Mutating a nanobody against the cysteine protease Prp

The target is ribosomal processing cysteine protease Prp, possibly a single domain of it: MIEIYETSTSLAVNGHANAGVKGESVPCEAVTAMINMFVMGADHYQNIEYELESGHFYINTKQIVYVCDPILKALKLGLQSVAEAYPEYISYEKA

The starting binder is a 125-residue nanobody: QVQLQESGGGLVQPGGSLRLSCAASGFKFSAFTMGWFRQAPGKEREFVAASTSSGSTTNYADSVKGRFTISTDNAKNTVYLQMNSLNSGDTAVYYCAATLSKKLYYSNPDYYDYWGQGTQVTVSS

Numbering runs sequentially along each chain and follows no antibody scheme. The site is mostly a face of beta strands, including target Y5, T7, S10, A12, N14, H56, Y58 and N60, with an acidic stretch at E49, E51 and E53. The nanobody reaches it mainly through CDR3, while CDR1 lies near target E3 and Y5. All structures and binding changes here come from computation, with nothing measured in the lab. Mutations are always in the binder, and each mutant is built on and compared with the running best, initially the starting design.

We begin with D113E in CDR3, where the aspartate rests against target T7 and hydrogen bonds to T7, T9 and S10. Relative to the running best, it is predicted to be neutral for binding, and it is not kept. The glutamate reaches T7 and S10 but misses T9, so this cluster of hydroxyls seems to tolerate a longer acid without gaining from it.

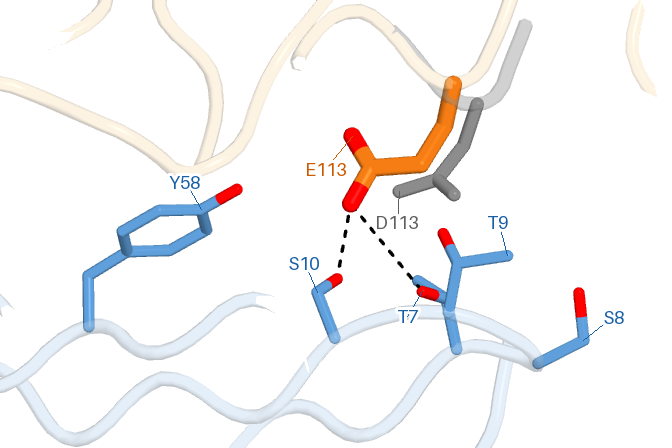
D113E beside target T7, T9 and S10, with the old side chain gray, the new one orange and target residues blue. Each close-up shows one of several predicted models, with close polar atoms joined by dashes; the discussion ignores those that don't recur across predictions.

L100F/K102G changes two CDR3 residues. L100 sits against target Y5, A12 and Y58, while K102 lies along H56 and makes a backbone hydrogen bond to E51. The model makes this a far poorer binder than the running best. It cannot be placed reliably on the target. A rigid ring may crowd the first position, or glycine may leave the loop too flexible, but the pair cannot separate these effects.

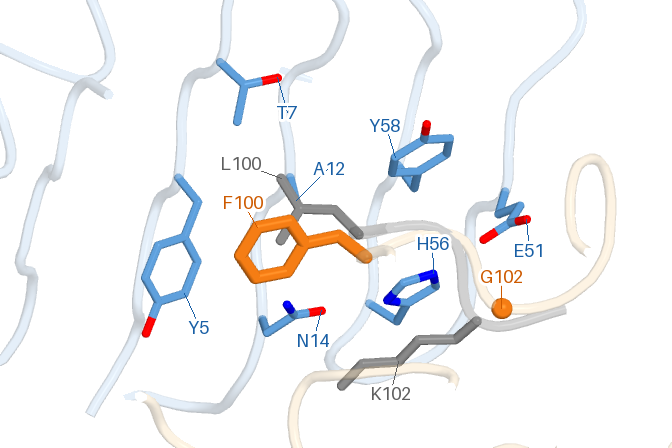
L100F/K102G with target Y5, A12, E51, H56 and Y58.

K102R alone keeps the positive charge on the side chain that lies along target H56. Following it, the complex is predicted to be far less stable. No dependable pose emerges to show why. Charge is evidently insufficient, and perhaps the broad guanidinium group fits badly where a slim chain lay.

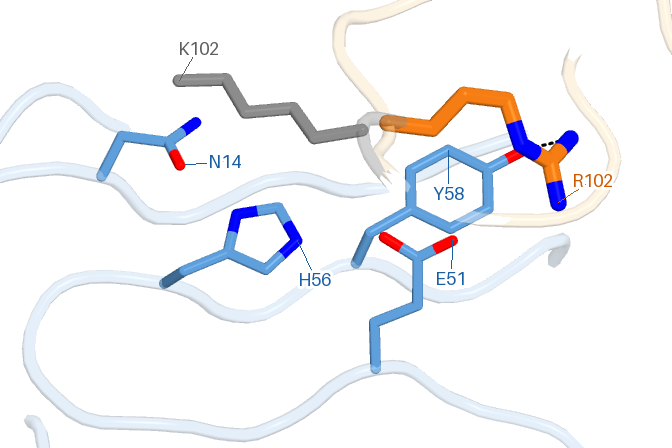
K102R near target N14, E51, H56 and Y58.

L100H/S101T replaces the leucine at target Y5, A12 and Y58, along with the serine that touches Y58 and hydrogen bonds to E51. Engineered into the running best, the pair is expected to loosen binding. The pose is uncertain. Histidine brings a polar ring to a largely nonpolar patch and threonine adds a branch close to the backbone, and either could be responsible.

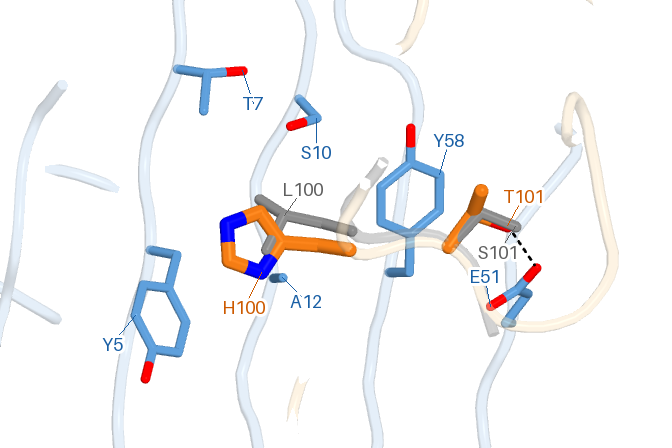
L100H/S101T among target Y5, A12, E51 and Y58.

K102M/K103R alters both lysines that bond to target E51 through their backbones. K102 also touches target H56, and K103 forms a salt bridge with E53. Predicted binding holds, and the lysines stay. Methionine retains the H56 contact, arginine keeps the salt bridge and leans against E53, and both backbone bonds survive. Alongside K102R, this suggests that a slender shape matters more than charge at 102, although K103R could be masking a loss.

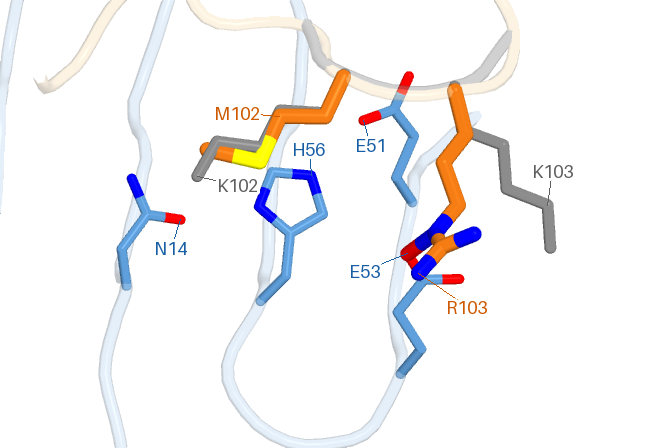
K102M/K103R beside target N14, E51, E53 and H56.

Y105F removes a hydroxyl from a CDR3 tyrosine that contacts target E51 and Y58 and hydrogen bonds to the Y50 backbone. It is computed to be neutral for binding, so tyrosine remains. Phenylalanine loses the hydrogen bond but nestles against target E49, Y50, E51 and Y58. The ring probably supplies most of what this position contributes.

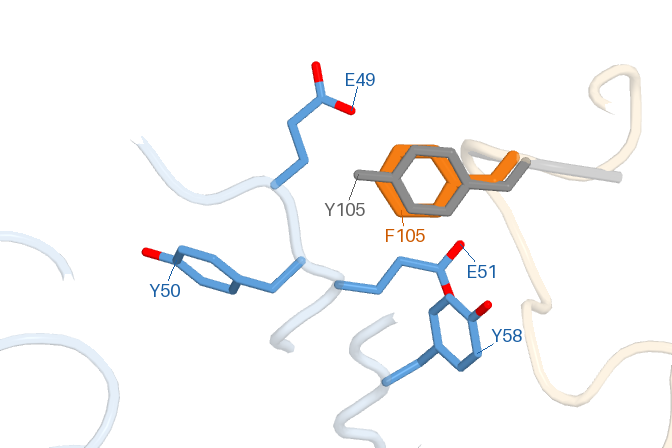
Y105F against target E49, Y50, E51 and Y58.

L100M puts an unbranched side chain where leucine meets target Y5, A12 and Y58. The prediction is a better binder, and it becomes the running best. Methionine keeps those contacts and also reaches target S10 and L11, presumably because its longer, flexible chain can follow the sheet surface. Other hydrogen bonds appear too, from binder K102 to target N14, binder Y111 to target E49, and binder D110 to target K62 through the backbone. Binder A31 loses touch with target Y5, so the loops may have settled a little differently.

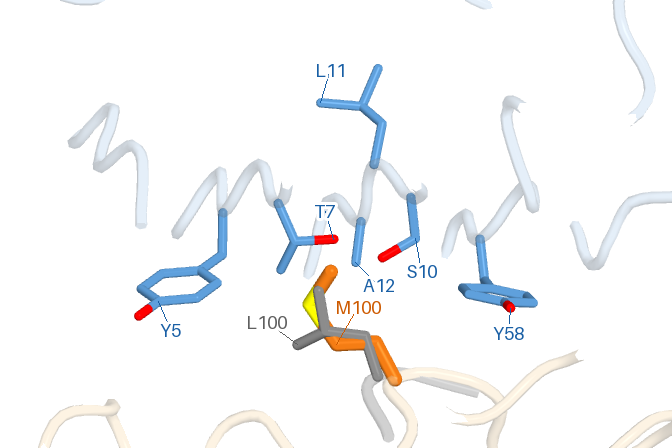
L100M with target Y5, S10, L11, A12 and Y58.

Y105I replaces the tyrosine that now touches target E49, Y50, E51 and Y58 and still bonds to the Y50 backbone. The modelled complex is far less stable, with no trustworthy pose. Since phenylalanine was tolerated earlier, the likely problem is losing the flat ring, which a branched aliphatic chain cannot imitate.

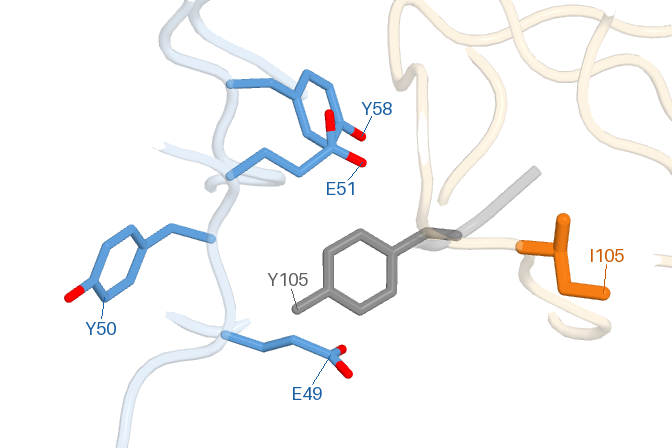
Y105I beside target E49, Y50, E51 and Y58.

Y111W enlarges a CDR3 ring that lies against target Y58 and N60, hydrogen bonds to E49 and makes a backbone bond to Y58. This mutation is predicted to loosen binding. Tryptophan touches all three residues and keeps the backbone bond, but the hydrogen bond to E49 goes. Binder Y105 also loses its Y50 bond and Y58 contact, and binder K102 its bond to N14. The larger ring may be nudging the rest of the loop out of place.

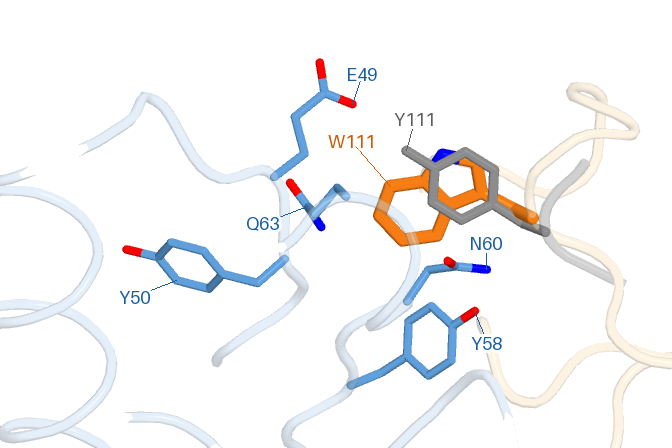
Y111W near target E49, Y50, Y58 and N60.

Y105V puts a small hydrophobic residue in place of the ring that spans target E49, Y50, E51 and Y58. Computed binding worsens sharply, and the binder's placement is unresolved. Valine branches next to the backbone as isoleucine does and is shorter still, so it probably leaves that surface uncovered.

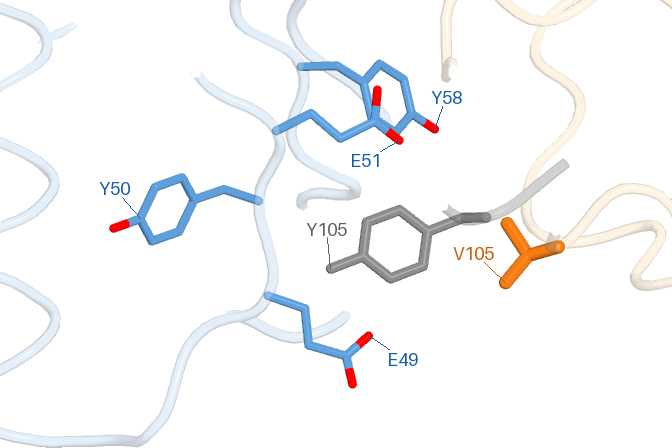
Y105V with target E49, Y50, E51 and Y58.

L104V/Y105D changes that same tyrosine together with its neighbor L104, which rests on target E51 and bonds to it through the backbone. The pair is predicted to be highly detrimental to binding. There is no reliable pose to inspect. Aspartate would remove the ring and put negative charge near target E49 and E51, a plausible cause, though the share due to valine is unknown.

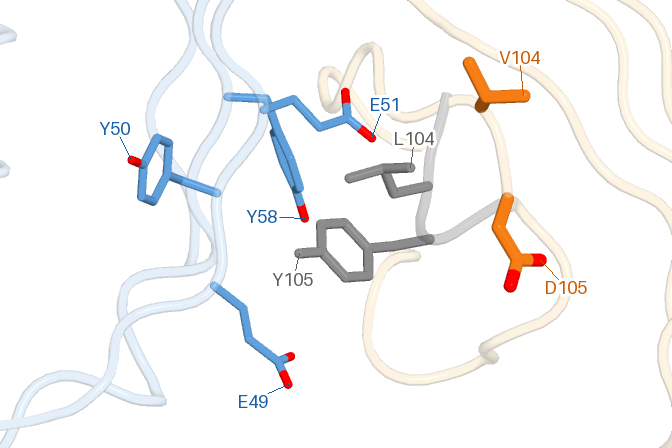
L104V/Y105D laid onto the earlier design's pose, beside target E49, Y50, E51 and Y58.

L104Y alone swaps the leucine on target E51 for a polar aromatic. The model rates this a better binder, and it joins L100M in the running best. Tyrosine makes the same contact and backbone bond with E51, while over in CDR1, binder K28 gains a salt bridge to target E93. The local contacts do not explain the gain.

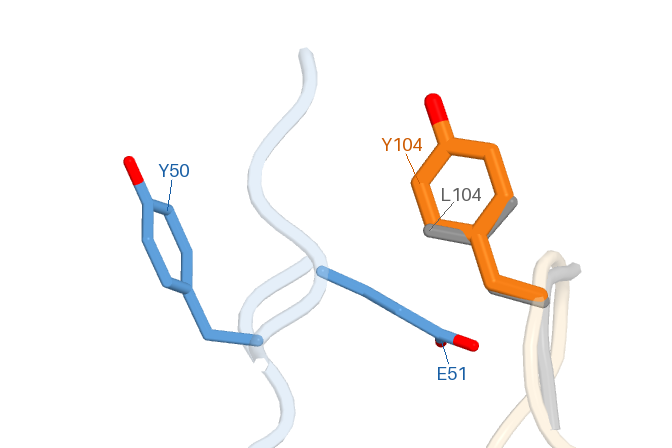
L104Y next to target Y50 and E51.

Y111F/Y114F removes two hydroxyls in CDR3. Y111 hydrogen bonds to target E49 and lies against Y58 and N60, while Y114 touches target T7. The resulting complex is predicted to be more stable, and both mutations are carried forward. F111 trades the E49 hydrogen bond for close contact with that residue and keeps its other interactions, including the backbone bond to Y58. F114 still touches T7. Plain rings may cost less to bury here, but neither mutation can be credited alone.

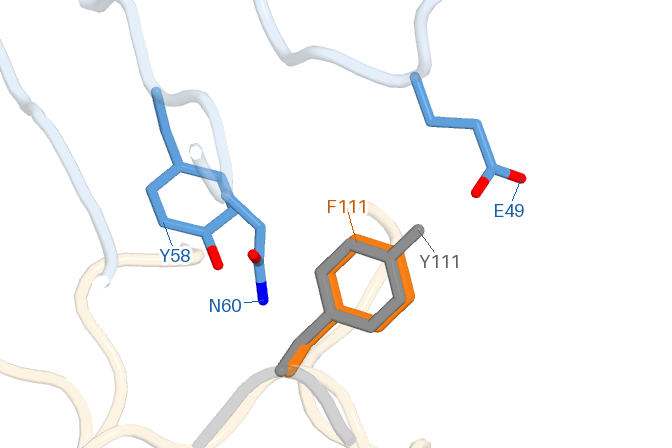
Y111F with target E49, Y58 and N60.

A31N/D113S pairs a CDR1 alanine that now has no steady target contact with the aspartate bonded to target T7, T9 and S10. Together they are expected to loosen binding greatly. Asparagine only grazes target E3 and Y5. Serine keeps hydrogen bonds to all three partners but no longer sits snugly against T7, and binder K102 and K103 lose the N14 bond and close contact with target E53, respectively. A neutral hydroxyl may bond more weakly than a carboxylate, or asparagine may disturb CDR1.

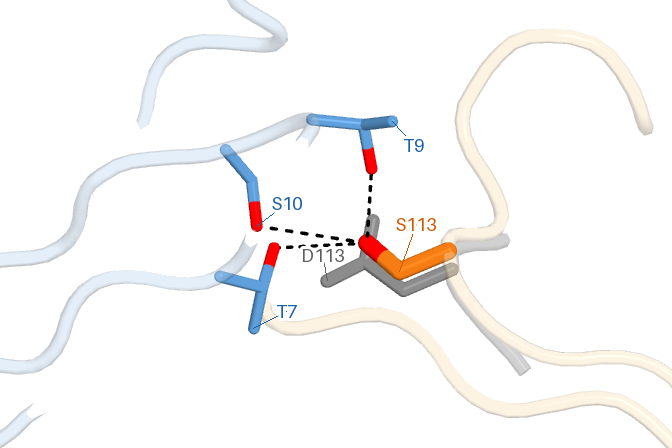
D113S beside target T7, T9 and S10.

F27Y adds a hydroxyl to a CDR1 phenylalanine that only brushes target Y5. Predicted binding worsens severely, and no firm pose is found. So light a contact does not explain this. One possibility is that the ring supports CDR1 from within, where a hydroxyl is unwelcome.

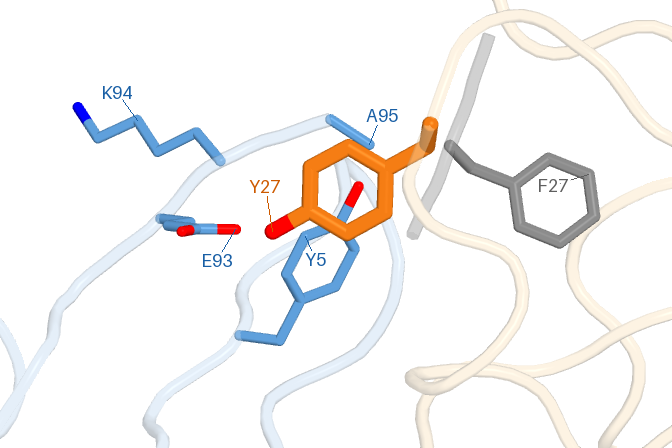
F27Y laid onto the earlier design's pose, near target Y5, E93, K94 and A95.

Y104F takes the hydroxyl off the tyrosine that lies on target E51 and bonds to it through the backbone. It is predicted to be detrimental to binding, so tyrosine stays. Phenylalanine keeps both interactions, leaving the difference unexplained by contacts. With leucine also faring worse than tyrosine, the hydroxyl seems useful, perhaps because it suits a partly exposed position beside an acid.

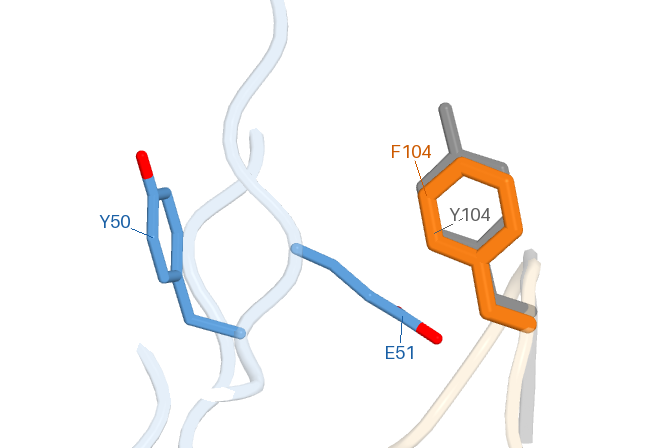
Y104F next to target Y50 and E51.

The best design overall is L100M/L104Y/Y111F/Y114F, which has a confidently modelled interface and is predicted to bind far better than the start.

Its sequence is: QVQLQESGGGLVQPGGSLRLSCAASGFKFSAFTMGWFRQAPGKEREFVAASTSSGSTTNYADSVKGRFTISTDNAKNTVYLQMNSLNSGDTAVYYCAATMSKKYYYSNPDFYDFWGQGTQVTVSS

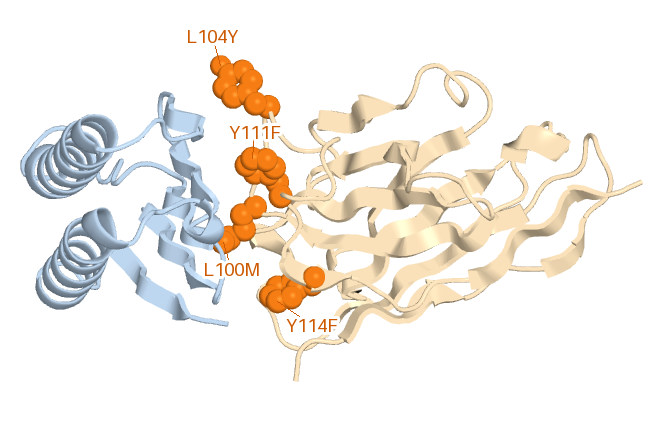
The final complex, with the target pale blue, the binder pale orange and the side chains that differ from the start as orange spheres.

For this target, the predictions favor a CDR3 that anchors to target E51 through the backbone of binder residues 102 to 104 and the serine at 101, and that surrounds target Y58 with residues 100, 101, 105 and 111. Binder position 100 does best with flexible, hydrophobic methionine. Position 102 appears to need a slim chain, and a positive residue at 103 pairs with target E53. Tyrosine is preferred at 104, either tyrosine or phenylalanine serves at 105, and phenylalanines at 111 and 114 are favored as a pair. An acid at 113 suits target T7, T9 and S10. In CDR1, binder K28 and F32 cover the area around target E3 and Y5, and F27 is best left alone.

The predictions argue against losing the ring at binder 105, and against arginine at 102, tryptophan at 111 and tyrosine at 27. They also disfavor L100F/K102G, L100H/S101T, L104V/Y105D and A31N/D113S, though only as pairs. Even conservative swaps deserve a check, since a single hydroxyl is predicted to help at 104, make little difference at 105 and do serious harm at 27.